The binder covered a mostly β-strand surface of a DUF4377 domain-containing protein from Bacteroidota, together with a neighbouring short helix and loop. This surface mixed exposed aromatic side chains with glutamates, offering both nonpolar contact and partners for positive charges.

Target sequence: MFKRQHIYLLSCLLSALILLNSCEEIVEEILVGCNSYNYPVLVEKQLKDGKVNVFYSDHVWAEIKNDPQDDSDYNYHFNVSDGLPDGMNWFVEGRRVIFEGTPTESGSFGFMVEVWAEVNEEWLYTEDIPELCTEYASEGFTIYIGE

Starting binder, a 91-residue helical minibinder: GLTERQREQKQEYLERIYRTLRRIARVLREVAGQPGAEQAQRQYQALAQAAQRVAQSQDPDTLFRNLMEYFMIQKALLKNLRQIRRRMRQQ

Modelled complex:
Amino acid sequence: MFKRQHIYLLSCLLSALILLNSCEEIVEEILVGCNSYNYPVLVEKQLKDGKVNVFYSDHVWAEIKNDPQDDSDYNYHFNVSDGLPDGMNWFVEGRRVIFEGTPTESGSFGFMVEVWAEVNEEWLYTEDIPELCTEYASEGFTIYIGE
Amino acid sequence: GLTERQREQKQEYLERIYRTLRRIARVLREVAGQPGAEQAQRQYQALAQAAQRVAQSQDPDTLFRNLMEYFMIQKALLKNLRQIRRRMRQQ
Repeated sequence: MFKRQHIYLLSCLLSALILLNSCEEIVEEILVGCNSYNYPVLVEKQLKDGKVNVFYSDHVWAEIKNDPQDDSDYNYHFNVSDGLPDGMNWFVEGRRVIFEGTPTESGSFGFMVEVWAEVNEEWLYTEDIPELCTEYASEGFTIYIGE
Repeated sequence: GLTERQREQKQEYLERIYRTLRRIARVLREVAGQPGAEQAQRQYQALAQAAQRVAQSQDPDTLFRNLMEYFMIQKALLKNLRQIRRRMRQQ
């Protein structure tokens, strides 16, 4: 069914797809100096707008980039900078940071979220736990509170 | 200060930390006398001190920094213990 020329074309296309996927890997190894793509990210998100004196709840989350394994292999630890509107605070559930409360002022409120991820403690007794290339990430977020 | 939800989260972290410290103490007894075990014992002492700093943390920024330090030490210690146990299996 396939001619030899079609096999070469398919091989070139597969090689190009592999190279496109591997391009990110190569850049990351050059920039961070490791052989692994596994690292934490805070997933970019536009947090919903709020209103003064109206209860607000929204969240952001972390994940491990390029890890084909279940996120349950990791523990996540977070911090949130100053900058949330008065009346709001934050807490953690698993790999989510939840911002909630009743804001008492309007404005545009920027803050930073930090995450430290680590492979869970069971790796002492197993050989298959993935290694993280880096453990830390941070990302800026904004909440707009209207009147 | 820590909110009530943040204190509950801290307690969950500490329970996991103390459980891990007990597991590590058991492994240290199993590997006593092996090459690398003296360093692992020193790392364990540093780890226990880092756990105490986590327990004493009273605001989210301090808690986060002390957890980072704890887990950096834990990673190094667990890597050392894994290497010691690998060598023992090869004998």

All structures were computed, and each effect was judged from a prediction of the interface, with nothing measured in the laboratory. Each candidate was built from the best design so far, the incumbent, and compared with it. Mutations always refer to the binder.

The starting design bound through helices 1 and 3. On helix 3, F64 lay among the target's H77, F78, N79, E114, V115, W116 and Y136, while M68 and M72 rested on target W116. The binder's R5, R23, R65, K75, R86 and R89 formed salt bridges with target glutamates.

The first candidate combined R5Q, M68I, F71Y and R82L, and predicted binding was greatly reduced. R5 had paired with the target's E93, M68 had covered its W116, and F71 had lain against its H77 and E118, whereas R82 had been peripheral. The candidate could not be placed reliably, so its new contacts, and the share of each mutation in the loss, were unknown.

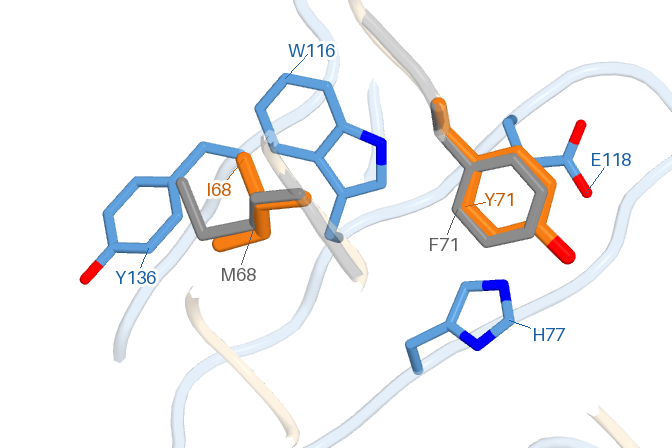
F71Y and M68I laid onto the earlier pose near target H77, W116 and E118, with old side chains gray, new ones orange and target residues blue. The close-ups each come from a single predicted structure, whose polar contacts are dashed; a bond that most other predictions lack is treated as absent in the text.

With T3S, Y13W and R23V, the modelled interaction became much weaker. The tryptophan kept the tyrosine's contact with target H77 and also reached N75, and position 3 gave up only a faint touch on target N89. Valine, short and uncharged, could not replace the salt bridge from R23 to target E122, which may have been the more costly change.

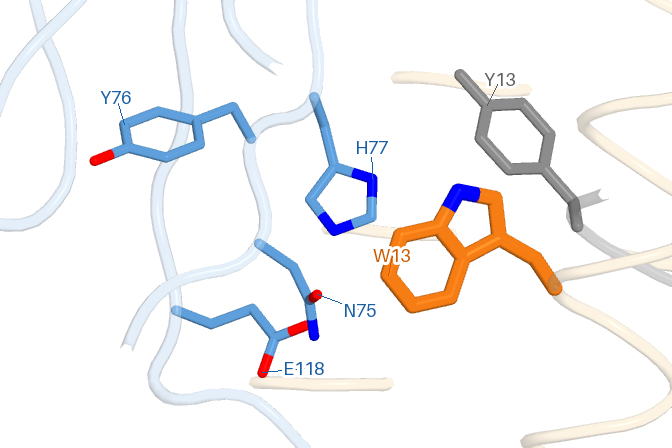
Y13W with target N75, H77 and E118.

L67V, F71I and K75E together sharply reduced predicted binding. V67 met the target's H77, while I71 left that histidine and lay against W116 and E118. The charge reversal at position 75 turned a salt bridge with target E135 into a close approach of like charges, a probable penalty. Binder L78 also lost target W123, and new hydrogen bonds from Y13 and Q74 to target E118 did not compensate.

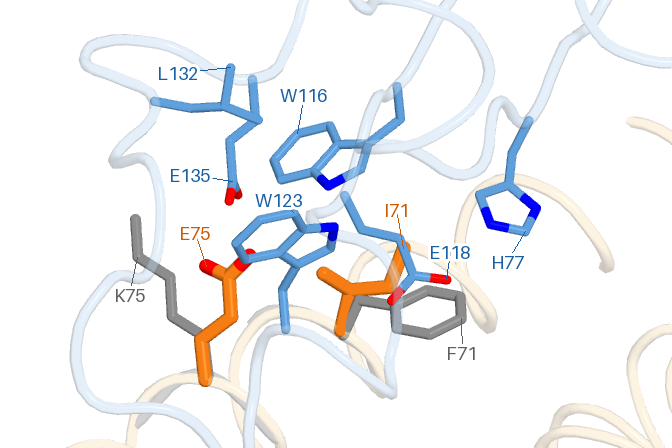
F71I and K75E with target H77, W116, E118 and E135.

The next candidate carried Q6N, R19N and P60Q, and its modelled interaction was weaker. N6 preserved the hydrogen bond to the backbone of target W90, and Q60 leaned on that tryptophan as the proline had. Position 19 lost only a marginal contact with target E121, so the contacts offered little explanation.

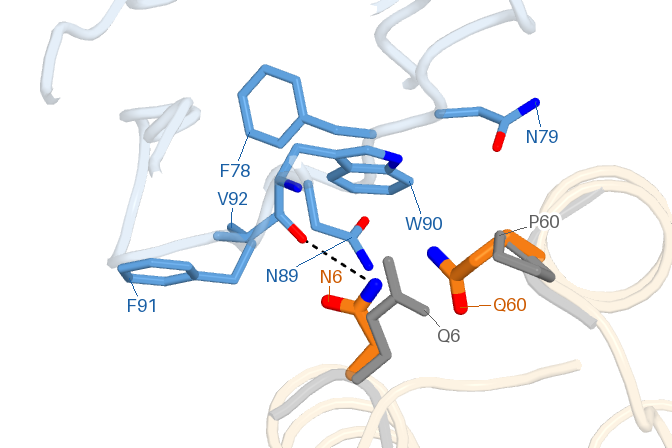
P60Q and Q6N with target N79, N89 and W90.

Introducing R5H, R23K and R65E lowered predicted binding substantially. H5 stayed against the target's F91 and K23 settled on its L124 and Y125, but E65 made no lasting contact. The salt bridges from these positions to target E93, E122 and E114 all disappeared, as did the R89 bridge to target E127 and the Q6 hydrogen bond. Removing positive charge opposite so acidic a surface was a plausible cause.

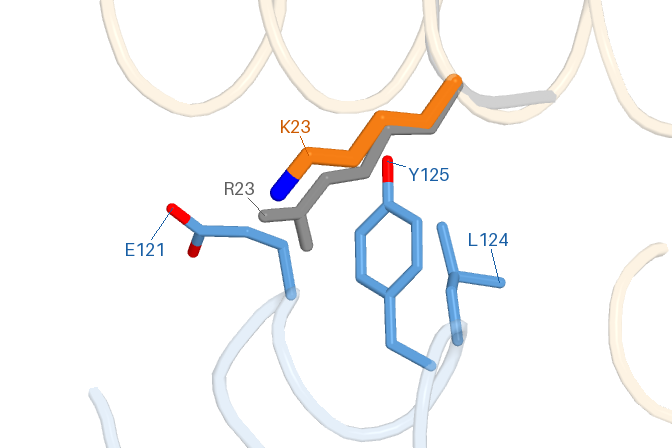
R23K with target E121, L124 and Y125, the old binder laid onto the new pose.

For R16S, D61L and F71T, predicted binding was reduced. The serine no longer reached target N75, and the leucine touched target N79 without the aspartate's hydrogen bond. T71 hydrogen-bonded to target W116 and stayed near E118 but gave up H77, suggesting that a small polar group was a poor substitute for the ring.

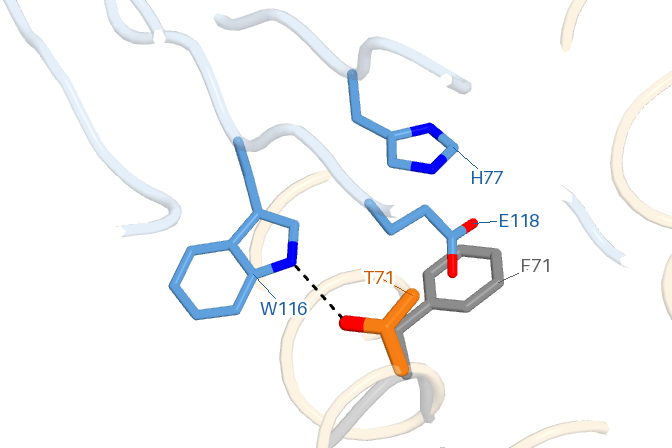
F71T with target H77, W116 and E118, the old binder laid onto the new pose.

Q9V, F64T and R86E weakened the modelled interaction severely, and no dependable binding mode emerged. Q9 had rested on target V92, and R86 had paired with target E127, which a glutamate would be expected to repel. Threonine was also probably too small to span the broad patch that F64 had covered.

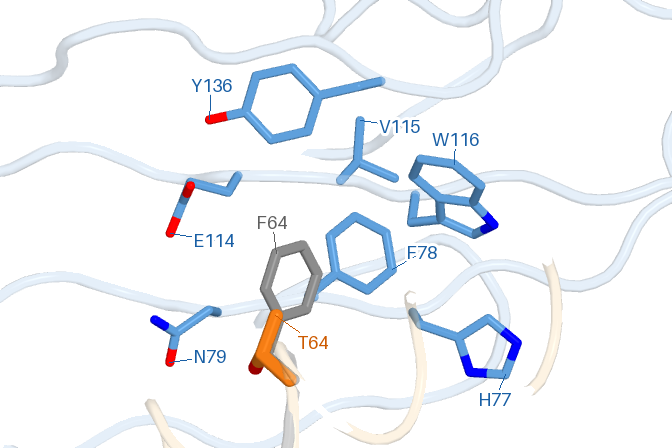
F64T laid onto the earlier pose, with target H77, F78, W116 and Y136.

A large drop in predicted binding followed F64I, R65M, F71H and L78A. The position of this binder was again uncertain. The mutations replaced both interface phenylalanines, removed the charge paired with target E114 and truncated the leucine on target W123. Isoleucine kept position 64 hydrophobic but lacked a flat ring, although its own effect could not be separated from the rest.

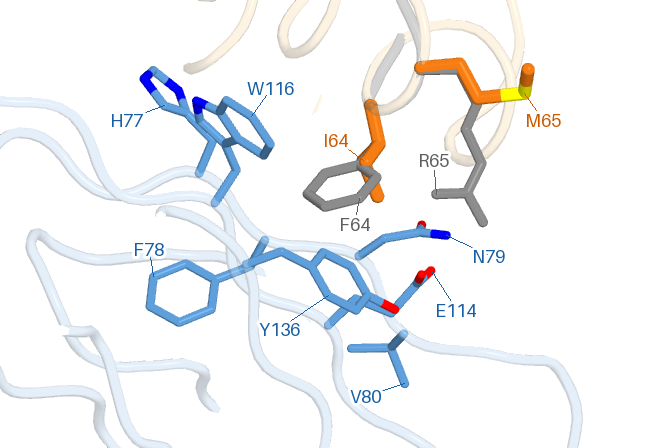
F64I and R65M laid onto the earlier pose, with target H77, E114, W116 and Y136.

The combination of Q6K, D61Y, R82V and R85F also left predicted binding far lower, with no trustworthy arrangement of the complex. Q6 and D61 had hydrogen-bonded to the target's W90 backbone and N79, respectively, while the arginines had only grazed the region from target W123 to T126. Disturbed hydrogen bonds or lost positive charge could have contributed.

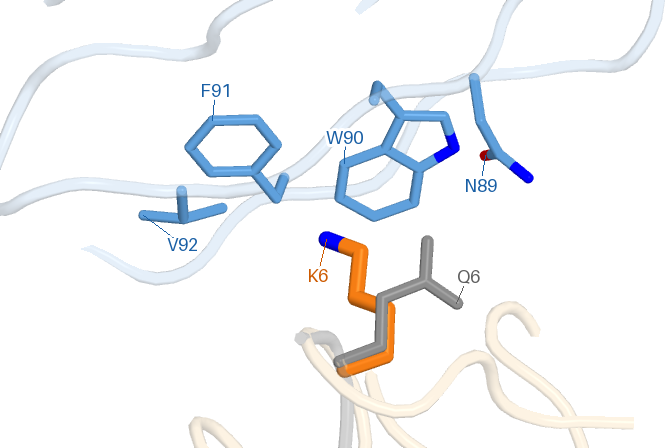
Q6K laid onto the earlier pose, with target N89, W90 and F91.

With R5K, Y13N, D61S and L78M, predicted binding improved. K5 remained on the target's F91 and paired with E100 instead of E93, while N13 largely withdrew from target H77. S61 kept a hydrogen bond to target N79, through backbone, and removed the negative charge that had sat near target E114. The flexible M78 reached target L124 as well as W123. Relieved repulsion and wider nonpolar contact were both plausible contributors, though neither was isolated. This candidate became the incumbent, carrying all four mutations forward.

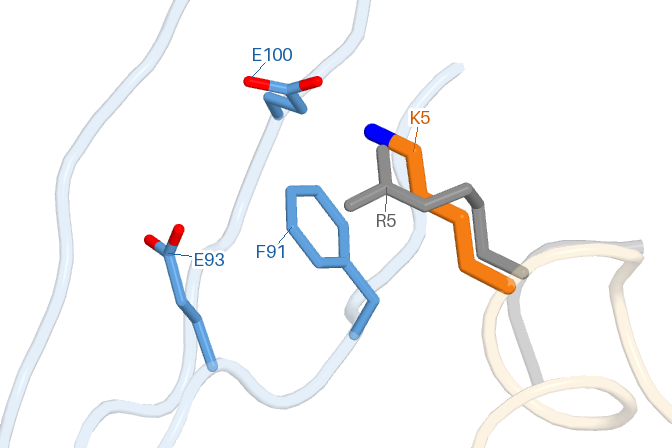
R5K with target F91, E93 and E100.

On that background, F64D, M78N and R89I made the modelled interaction far weaker, and the binder could not be docked with any certainty. Aspartate put a negative charge where the phenylalanine had lain among aromatic residues and beside target E114, a likely mismatch. The other mutations replaced the nonpolar side chain on target W123 and L124 and removed the charge paired with target E127.

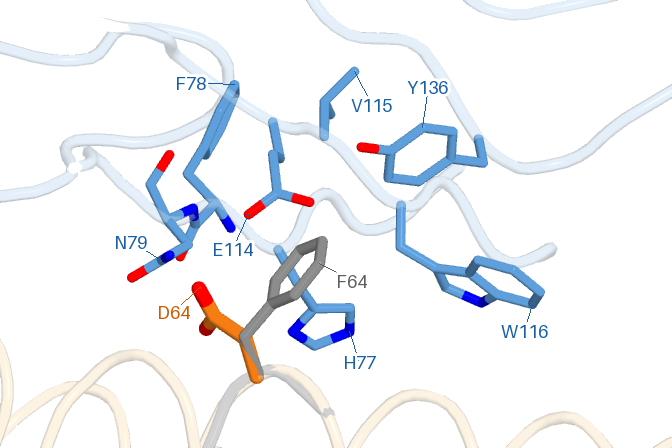
F64D laid onto the earlier pose, with target H77, E114, W116 and Y136.

Q9N, T20V and V27M, all on helix 1, strengthened the modelled interaction. N9 gave up a slight contact with target V92. Valine, similar in shape to threonine but without its hydroxyl, settled against the target's E121 and L124, which T20 had only brushed. M27 reached target Y125, where the shorter valine had made no consistent contact. The gain probably came from this added nonpolar coverage, and all three mutations passed into the new incumbent.

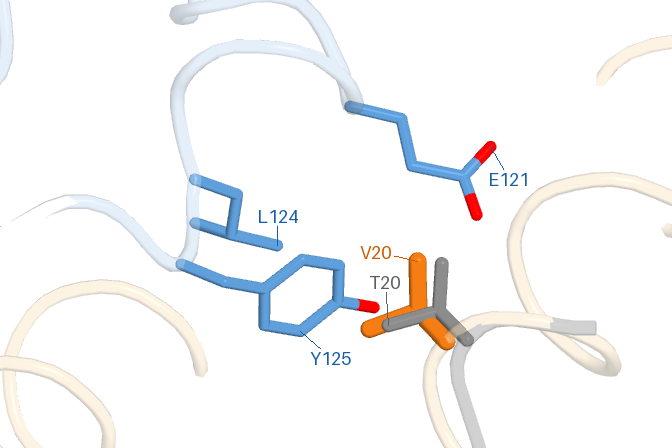
T20V with target E121, L124 and Y125.

Predicted binding fell steeply with K5S, Q6M, F64Y and M72W. S5 scarcely reached target F91, and M6 stayed on target W90 but lost the hydrogen bond to its backbone. Y64 kept much of the phenylalanine's site but not target V115 or Y136, and W72, despite its size, made less contact with target W116 than the methionine had. The larger aromatics appeared to fit less closely.

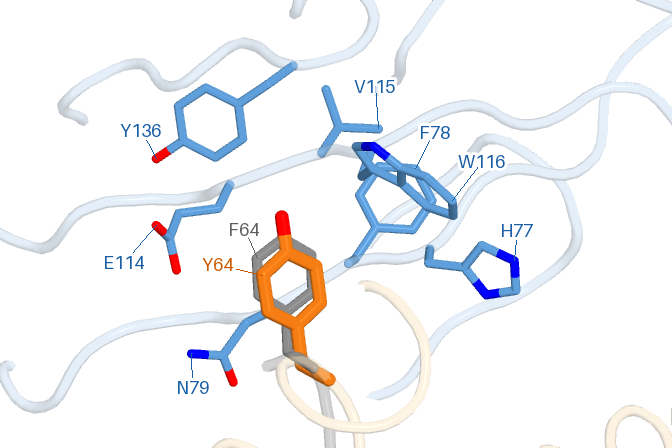
F64Y with target H77, V115, W116 and Y136.

R16N, R65Y and F71N produced a much weaker modelled interaction, and the binder shifted on the target. None of the new side chains held a stable contact. In the incumbent, R16 had been marginal and R65 no longer engaged the target, whereas F71 had spanned target H77, W116 and E118, making loss of the ring the likeliest cause. Binder V20 and M78 also left target L124, and M72 left W116.

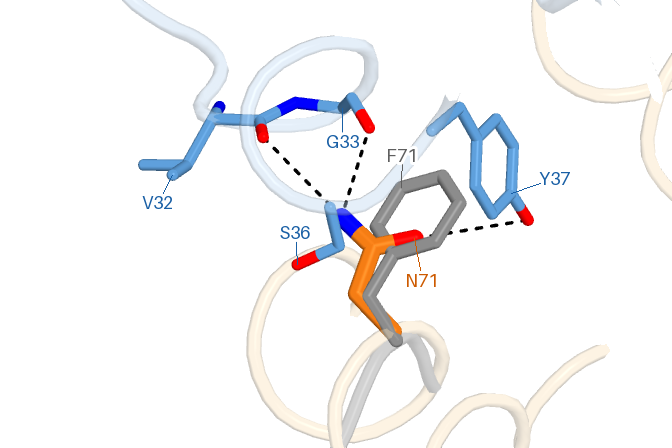
F71N with target V32, G33, S36 and Y37, the old binder laid onto the new pose.

When R65Y was combined with F71R, Q74K and R82L, predicted binding was again greatly reduced. Y65 hydrogen-bonded to the target's E114, R71 formed salt bridges with its E118 and E135, and K74 also paired with E118. However, position 71 left target H77, position 74 left L124, and M72 lost W116. L82 also lacked the arginine's hydrogen bond to the target's L124 backbone and its contact with I129. The new ion pairs apparently could not offset these losses.

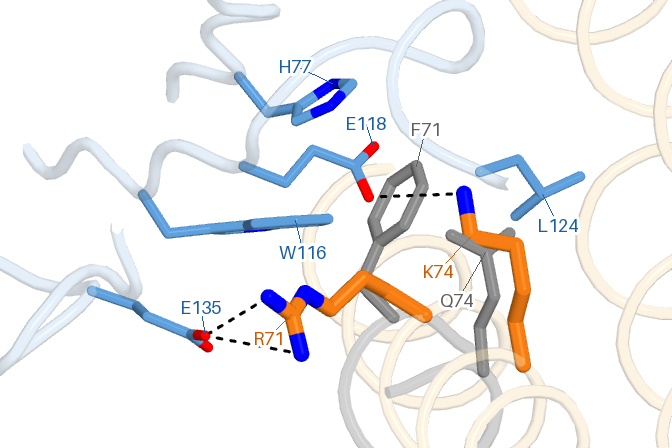
F71R and Q74K with target W116, E118, L124 and E135.

A candidate with Q6K, L67R, F71Y and R82K had a markedly weaker modelled interaction. K6 added a hydrogen bond to target N89, R67 a salt bridge to E118, and Y71 a hydrogen bond to E135. K82 bonded to the backbone of target L124 and T126 but no longer touched I129. Once more, position 71 lost target H77 and M72 lost W116, suggesting that the fit in this region mattered more than extra polar bonds.

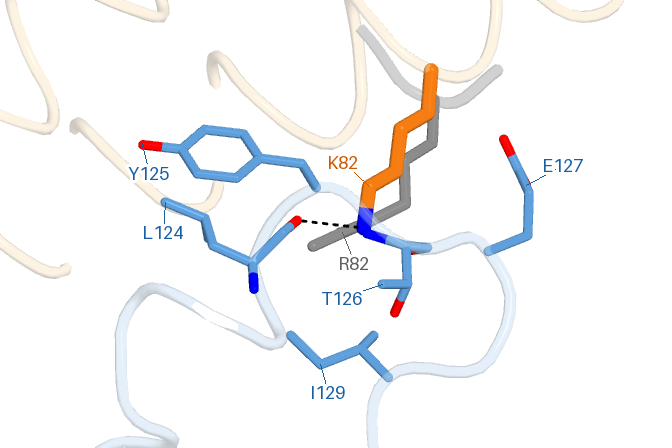
R82K with target L124, Y125, T126 and I129.

T3S, R16M, F64Y and M68K reduced predicted binding by a wide margin. S3 remained peripheral, and M16 gained contact with target E121. K68 still lay on target W116 but brought a charge to a previously nonpolar contact. Y64 again missed target V115 and Y136, consistent with a site that accommodated the added hydroxyl poorly.

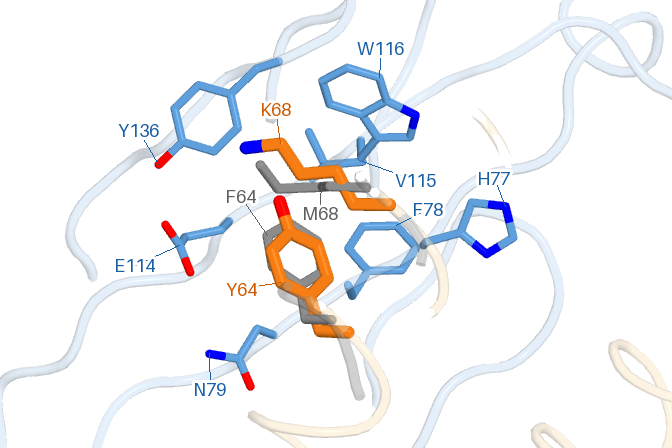
F64Y and M68K with target V115, W116 and Y136.

The conservative-looking set K5M, V20L and F71Y left the modelled interaction much weaker. M5 and L20 kept their predecessors' partners, target F91 for the former and E121 and L124 for the latter, but Y71 lost target W116. Further along helix 3, Q74 and R82 lost their contacts with target L124, and M78 left Y125. The extra bulk at position 20 or 71 may have eased that helix away from the target.

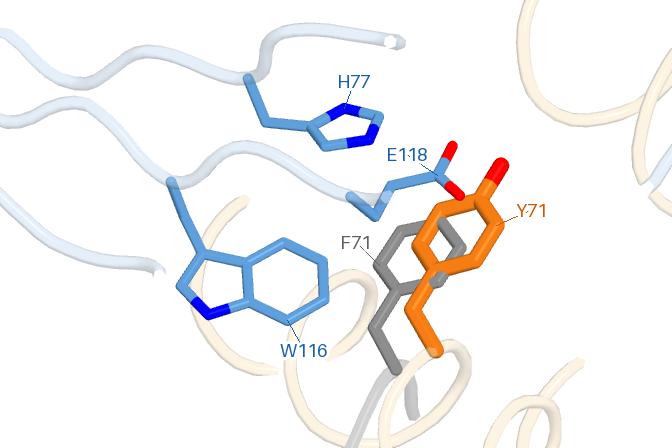
F71Y with target H77, W116 and E118.

With L2F, R16A and N80L, predicted binding was essentially unchanged. Positions 2 and 80 stayed clear of the target, and alanine removed only the faint contacts of R16 with target N75, H77 and E118. Binder Q6 gained a hydrogen bond to target N89. R16 therefore seemed dispensable in this background, and the incumbent was retained.

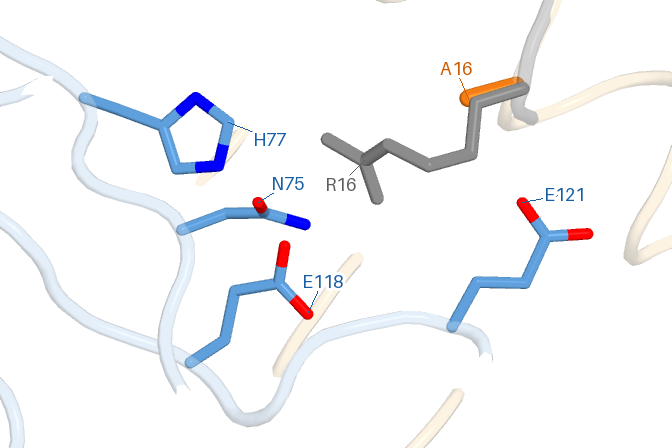
R16A with target N75, H77, E118 and E121.

The best design overall carried R5K, Q9N, Y13N, T20V, V27M, D61S and L78M. Its predicted binding was greatly improved over the start, and its interface was modelled with confidence.

Final binder sequence: GLTEKQRENKQENLERIYRVLRRIARMLREVAGQPGAEQAQRQYQALAQAAQRVAQSQDPSTLFRNLMEYFMIQKALMKNLRQIRRRMRQQ

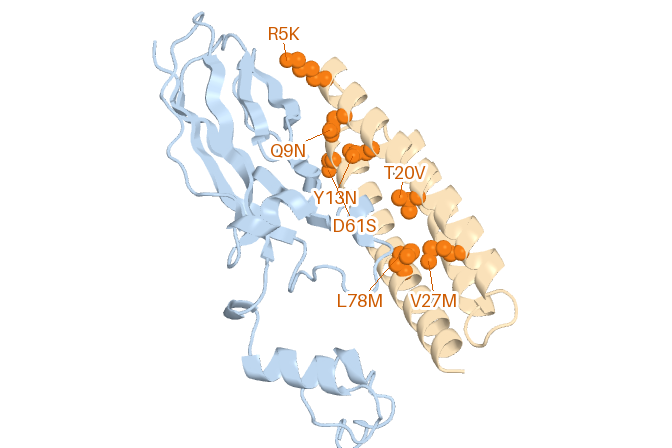
The whole final complex, with the target pale blue, the binder pale orange and side chains that differ from the start as orange spheres.

The predictions favored a binder centred on two phenylalanines, F64 in the patch formed by target H77, F78, V115, W116 and Y136, and F71 across target H77, W116 and E118. Every candidate that replaced either one fared worse, even with tyrosine, although other mutations were always present. Methionines at binder positions 68 and 72 completed the cover of target W116. A second nonpolar patch, around target L124 and Y125, was suited by a compact valine at binder position 20 and flexible methionines at 27 and 78.

Around these patches, the predictions favored positive side chains facing target glutamates, with R19 opposite E121, K75 opposite E135, and R86 and R89 opposite E127. Binder Q6 and R82 supplied hydrogen bonds to the backbone of target W90 and L124, K5 lay on target F91, and a small neutral serine was accepted at position 61. The changes to avoid, on this computed evidence, were acidic residues facing the target's glutamates, added bulk at already close contacts, and polar bonds gained at the expense of the fit against target H77 and W116.